# Designing an antibody Fv against a DUF4224 protein

The target is a DUF4224 domain-containing protein from Xanthomonadales.

Target sequence: MSIALTREEIADLTRCKLKAGQCAFLRKNGIRHYVDAHGWPVVTRAAVEGDHDQAQAPMRWKSNKAA

Starting Fv, numbered sequentially along each chain: VH: EVQLLESGGGLVQPGGSLRLSCAASGIDNYYLYYLYWVRQAPGKGLEWIGSIGSWLPDTTYYADSAKGRFTISRDNSKNTLYLQMNSLRAEDTAVYYCARSRGVFSTFIGLWGQGTLVTVSS VL: DIQMTQSPSSLSASVGDRVTITCQASESVSSNRLAWYQQKPGKAPKLLIYRASSLESGVPSRFSGSGSGTDFTLTISSLQPEDFATYYCQQSSSSGNLTYTFGGGTKVEIK

All structures and binding effects here are computed rather than measured, and they could be mistaken.

## Contacts with target L13, F25 and V48

If you make VH L32P and VL R51D in this binder, predicted binding to the target drops sharply. VH L32, in CDR-H1, rests against target F25, while VL R51, in CDR-L2, hydrogen-bonds to the backbone of target D53. Proline may distort its loop, and aspartate brings a negative charge toward an acidic residue, but no reliable pose emerges to confirm either idea. The parent sequence, meaning the best design so far, remains the starting Fv.

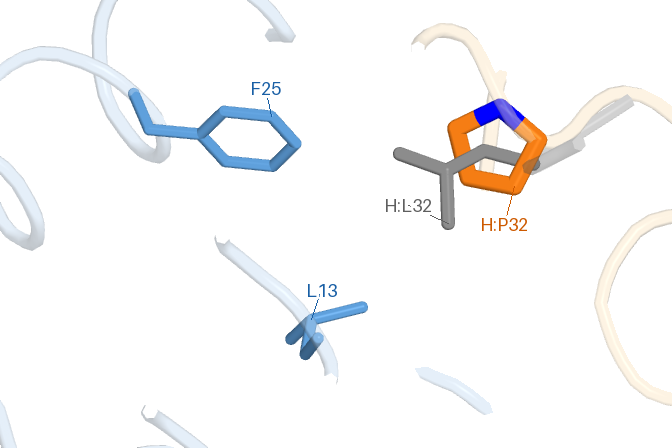
VH L32P near target L13 and F25, with the variant overlaid on the earlier pose; in close-ups the old side chain is gray, the new one orange and target residues blue. Dashes in these pictures mark polar contacts in a single prediction; the text follows the consensus of the predictions, so the two can differ.

Under VH W55M and F105R, the predicted affinity moves far downward. In the parent, VH W55 of CDR-H2 lies against target L5, E9, L13 and V48 and hydrogen-bonds to target D12. VH F105 of CDR-H3 covers target L13, I31 and V48. The variant cannot be placed with confidence, plausibly because it strips both aromatic side chains from a largely nonpolar patch and introduces a charge. It is discarded.

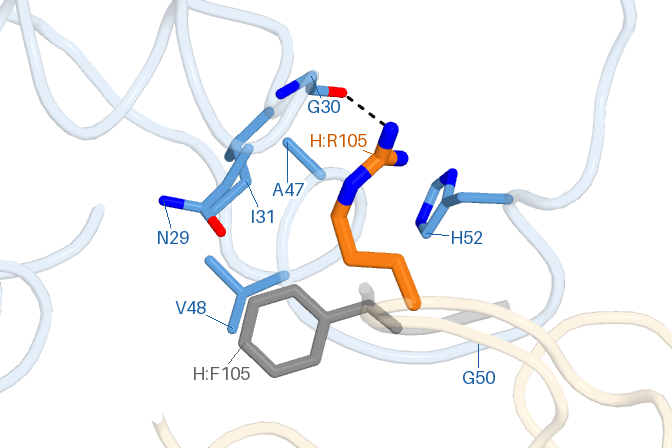
VH F105R with target N29, G30, I31, A47, V48, G50 and H52.

Owing to VH L32V and L56V, the modelled complex weakens greatly. Valine may be too short to reach target F25 as VH L32 does, while VH L56 in CDR-H2 only grazes target V48. Without a dependable pose the two effects cannot be separated, and both leucines stay.

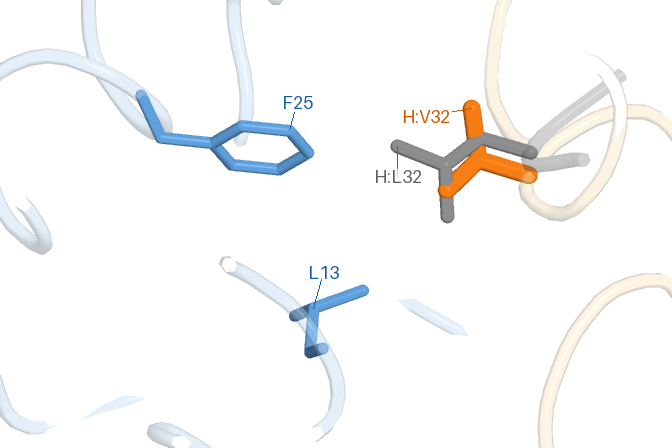
VH L32V with target L13 and F25.

With VH F105Y and F108I in place, predicted binding is weaker than for the parent sequence. The first replacement adds a hydroxyl to the ring facing target L13, I31 and V48, and the second removes a CDR-H3 ring that leans on target D53. Either could spoil the fit, but the variant's pose is uncertain. Neither is kept.

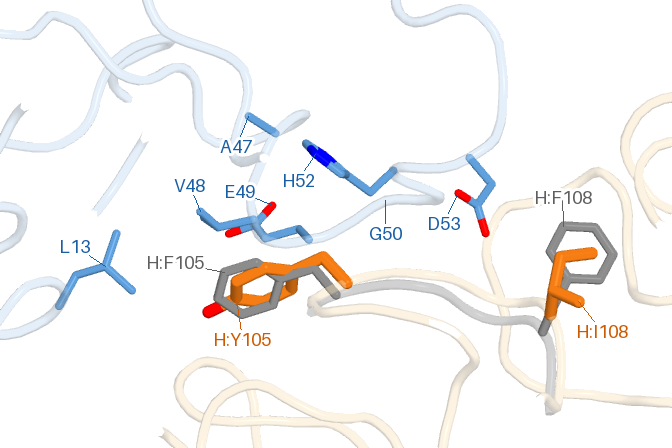
VH F105Y and F108I with target L13, A47, V48, E49, G50, H52 and D53.

## The target's G50 loop and D12 helix

Given VH Y34R and T107L, the binder is expected to bind the target more readily. In CDR-H1, VH Y34 lies against target G50, whereas the arginine hydrogen-bonds to the backbone of target E49. In CDR-H3, leucine keeps the threonine's contact with target G50 and hydrogen-bonds to target D53 through its own backbone. VH W55 also gains packing against target D12. A long, positive hydrogen-bond donor plausibly suits this acidic stretch, although the credit belongs to the pair. This variant becomes the parent sequence.

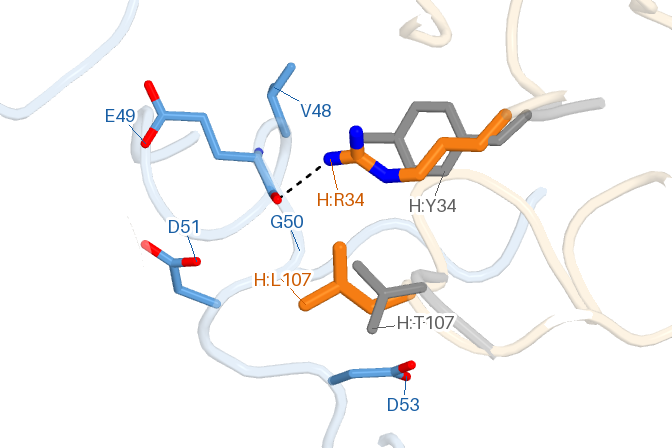
VH T107L and Y34R with target V48, E49, G50, D51 and D53.

If you make VH W55H and VL R51L, predicted binding goes down. The tryptophan spans target L5, E9, D12 and L13, but the smaller histidine merely brushes target D12, giving up the hydrogen bond. VL position 51 moves from target Q54 to A55, and the whole pose shifts. Lost coverage of the nonpolar patch is a likely contributor, and the parent stands.

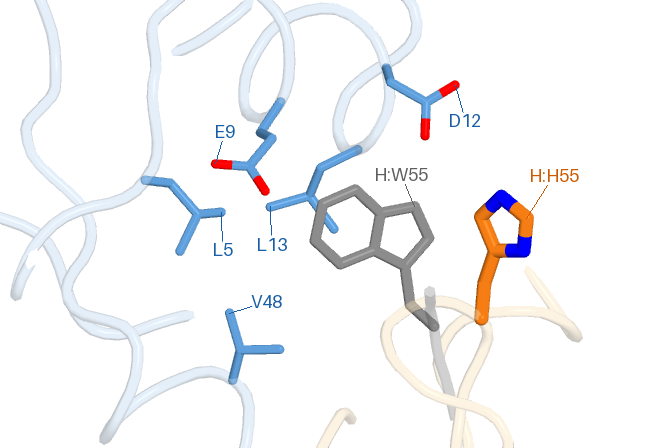
VH W55H with target L5, E9, D12, L13 and V48.

Under VH L107Y, the computed affinity moves downward. Tyrosine still meets target G50 and adds a hydrogen bond to the backbone of target E49, but the leucine's backbone bond to target D53 disappears. The bulky ring may displace the loop enough to cancel the value of its new bond. Leucine is retained.

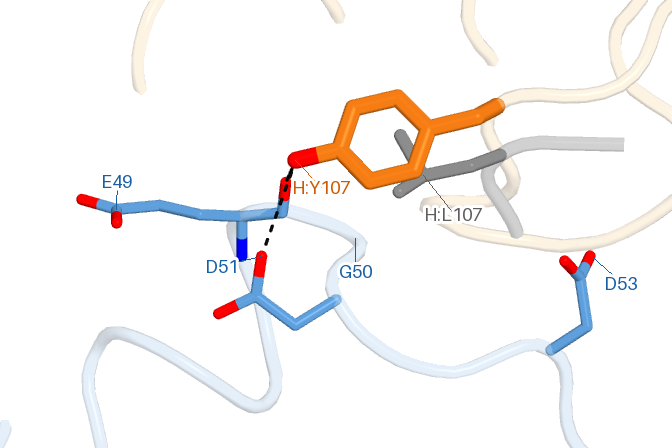
VH L107Y with target E49, G50, D51 and D53.

After VL R51T, the complex is predicted to hold about as well as before. The arginine's contact with target Q54 goes, and threonine finds no lasting partner, while VH R34 gains a hydrogen bond to the backbone of target V48. The VL arginine thus appears dispensable, which casts suspicion on VH W55H in the earlier pair, though VL R51L is untested alone. The parent sequence is unchanged.

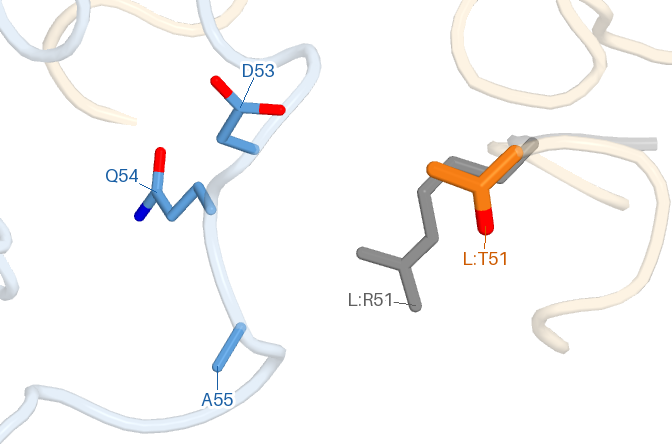
VL R51T with target D53, Q54 and A55.

With VH L32P and W55F in place, predicted binding is much weaker than for the parent sequence. Proline again replaces the leucine beside target F25. Phenylalanine is aromatic, but it is smaller than tryptophan and lacks the ring NH that can bond to target D12. No trustworthy pose shows which loss matters more, and both replacements are dropped.

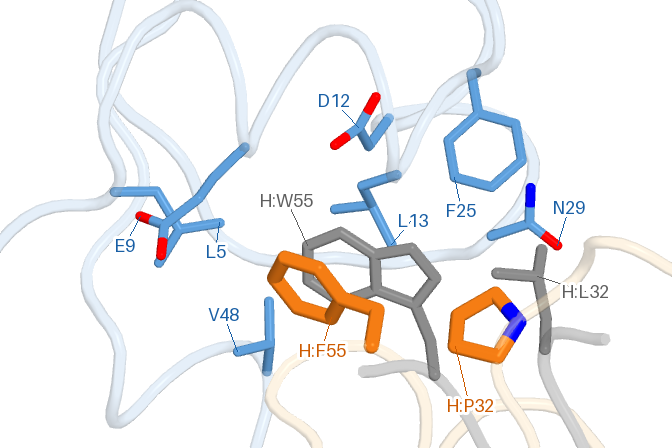
VH W55F and L32P with target L5, E9, D12, L13, F25, N29 and V48.

Given VH R34D, the binder is expected to bind far less readily. Arginine hydrogen-bonds to the backbone of target E49, whereas aspartate is short, cannot donate to a backbone carbonyl and would face an acidic surface. The variant has no well-defined pose, so this explanation rests on chemistry. Arginine stays.

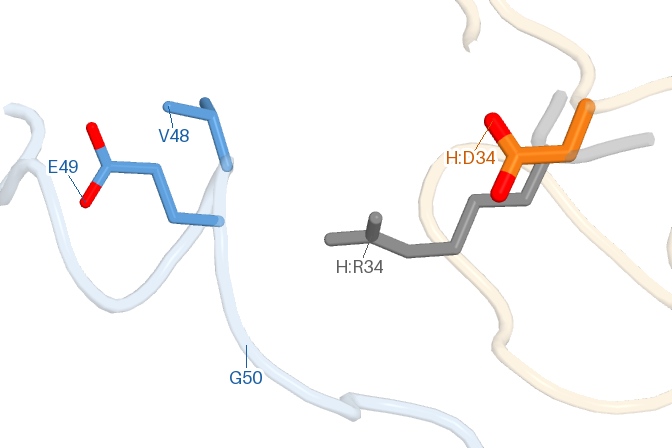
VH R34D with target V48, E49 and G50.

## Around target N29, I31 and V48

If you make VH V104S, predicted binding goes up. In the parent, this CDR-H3 valine touches target I31. Serine preserves that contact and adds a hydrogen bond to the backbone of target N29, while VH L32 now reaches target I31 too. A small hydroxyl-bearing side chain seems to satisfy the backbone while leaving room for nearby packing. Serine enters the parent sequence.

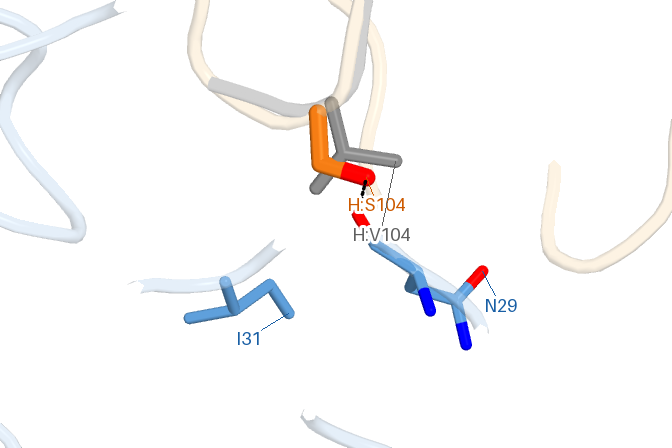
VH V104S with target N29 and I31.

Under VH N29E and S104T, the predicted affinity moves steeply downward. In CDR-H1, VH N29 lies on target F25 and hydrogen-bonds to target N29. Glutamate keeps the packing but exchanges that bond for a salt bridge to target K28. Threonine retains the bond to the target N29 backbone and adds one from its own backbone to target H52, yet both it and VH L32 lose touch with target I31. The new polar contacts apparently fail to repay these losses, and the variant is set aside.

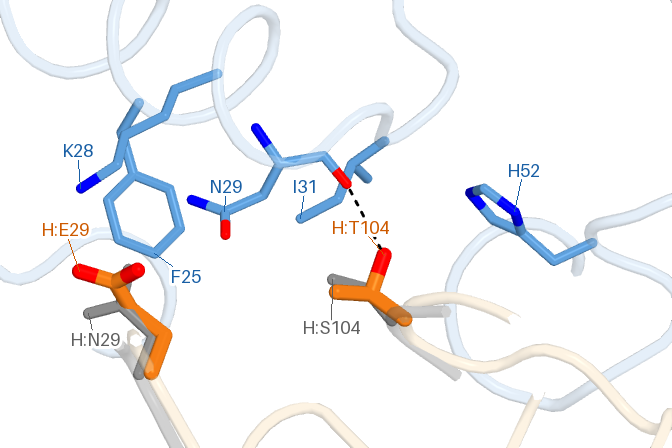
VH S104T and N29E with target F25, K28, N29, I31 and H52.

Owing to VH L56I and P57M, the modelled complex strengthens. Position 56 stays at the margin, with leucine grazing target E9 and V48 and isoleucine grazing target E9 and D12. VH P57 has no consistent partner, whereas methionine settles against target V48. Extending the nonpolar contact from CDR-H2 is a reasonable explanation, though neither replacement is tested alone. Both are carried forward.

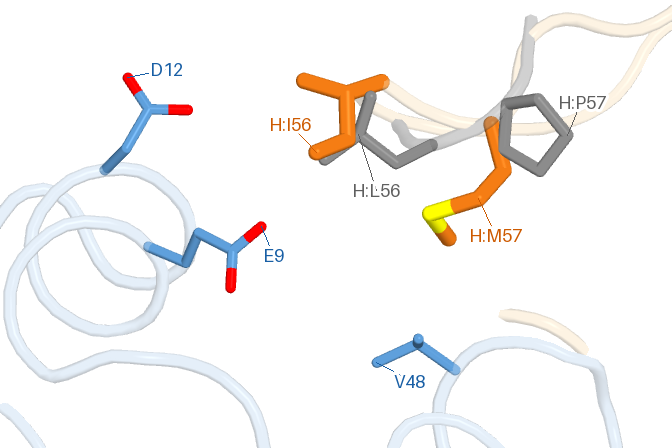
VH L56I and P57M with target E9, D12 and V48.

With VH N29E and M57K in place, predicted binding is far weaker than for the parent sequence. Glutamate again pairs with target K28 at the expense of the bond to target N29, and lysine abandons target V48 for a salt bridge to target E49. Contacts of VH S104 with target I31 and of VL R51 with target D53 also vanish. Exposed ion pairs compete with water and may be worth less than what they displace. The parent is kept.

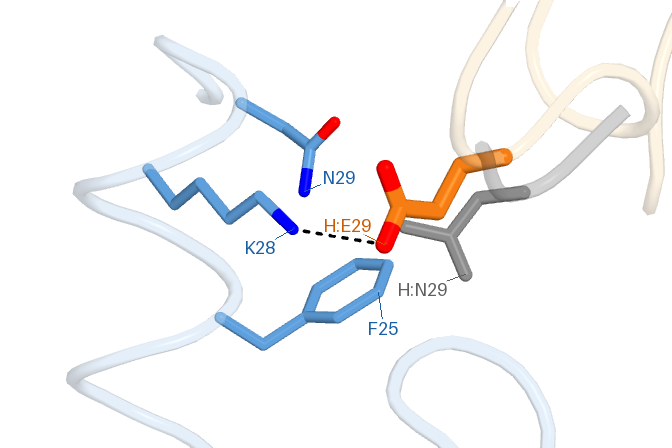
VH N29E with target F25, K28 and N29.

Given VH S104V, the binder is expected to bind less readily. Valine touches target N29 and I31 but cannot make serine's hydrogen bond to the target N29 backbone. VH L32 loses both of those target residues, and VL R51 loses target D53. This reversal supports the earlier reading of position 104, and serine remains.

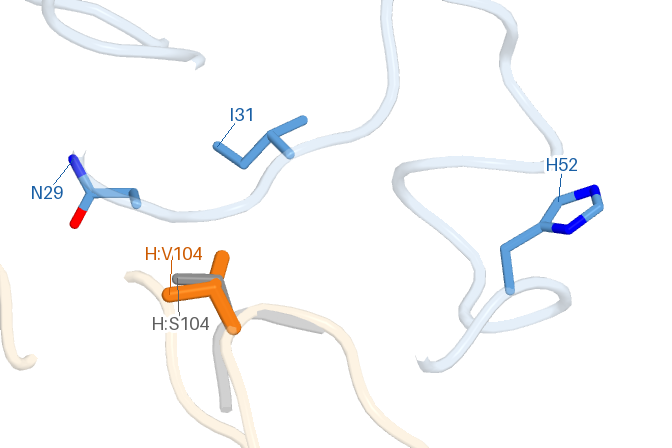
VH S104V with target N29, I31 and H52.

If you make VH Y31S and S104D, predicted binding falls sharply. VH Y31, in CDR-H1, hydrogen-bonds to the backbone of target L13 and lies against target R15, a reach that serine probably cannot match. Aspartate would put a charge beside nonpolar target I31 in place of serine's hydroxyl. No credible pose is available to apportion the loss, and neither replacement is adopted.

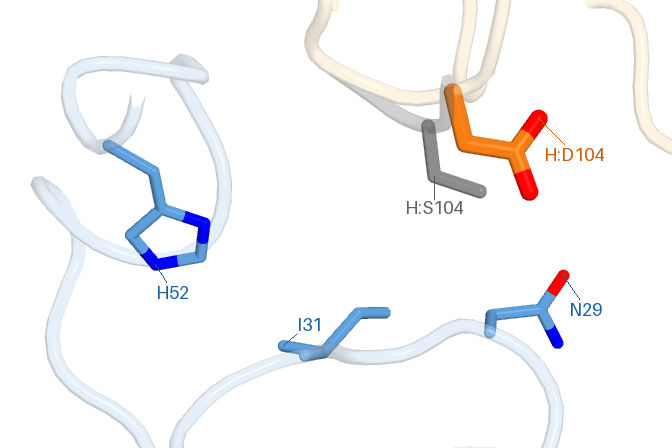
VH S104D with target N29, I31 and H52.

## The assembled interface

The best design carries VH Y34R, L56I, P57M, V104S and T107L. It is predicted to bind far better than the starting Fv, with a confidently modelled interface.

Final sequence: VH: EVQLLESGGGLVQPGGSLRLSCAASGIDNYYLYRLYWVRQAPGKGLEWIGSIGSWIMDTTYYADSAKGRFTISRDNSKNTLYLQMNSLRAEDTAVYYCARSRGSFSLFIGLWGQGTLVTVSS VL: DIQMTQSPSSLSASVGDRVTITCQASESVSSNRLAWYQQKPGKAPKLLIYRASSLESGVPSRFSGSGSGTDFTLTISSLQPEDFATYYCQQSSSSGNLTYTFGGGTKVEIK

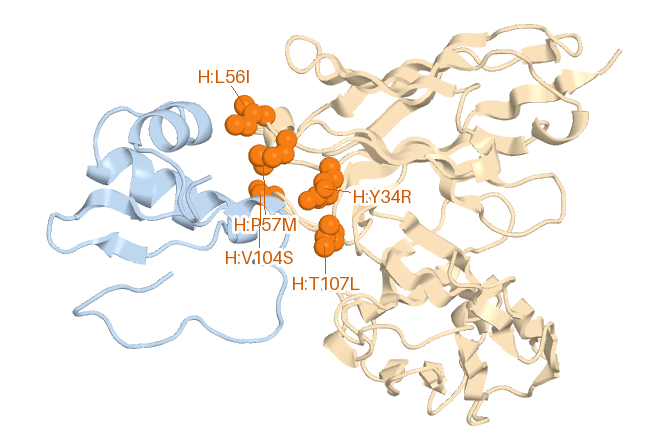
The final complex, with the target pale blue, the binder pale orange and side chains that differ from the start shown as orange spheres.

The predictions favor large nonpolar side chains over target L5, L13, I31 and V48: tryptophan at VH 55, which also bonds to target D12, phenylalanine at VH 105 and methionine at VH 57. In CDR-H1 they favor keeping VH N29 and L32 against target F25, and VH Y31 beside target L13 and R15. These preferences come from paired replacements and are correspondingly tentative.

Single replacements give firmer guidance. Serine is preferred to valine at VH 104, where it bonds to the target N29 backbone. Arginine is preferred to aspartate at VH 34, by the target E49 backbone, and leucine to tyrosine at VH 107, over target G50. Target D53 is held by a salt bridge from VH R102, a hydrogen bond from VH S106 and packing from VH F108, while nearby VL 51 tolerates threonine.

The predictions argue against shrinking the aromatic anchors, shortening or kinking VH L32, bringing negative charge toward the target's acidic stretch, and trading close packing or hydrogen bonds for exposed salt bridges.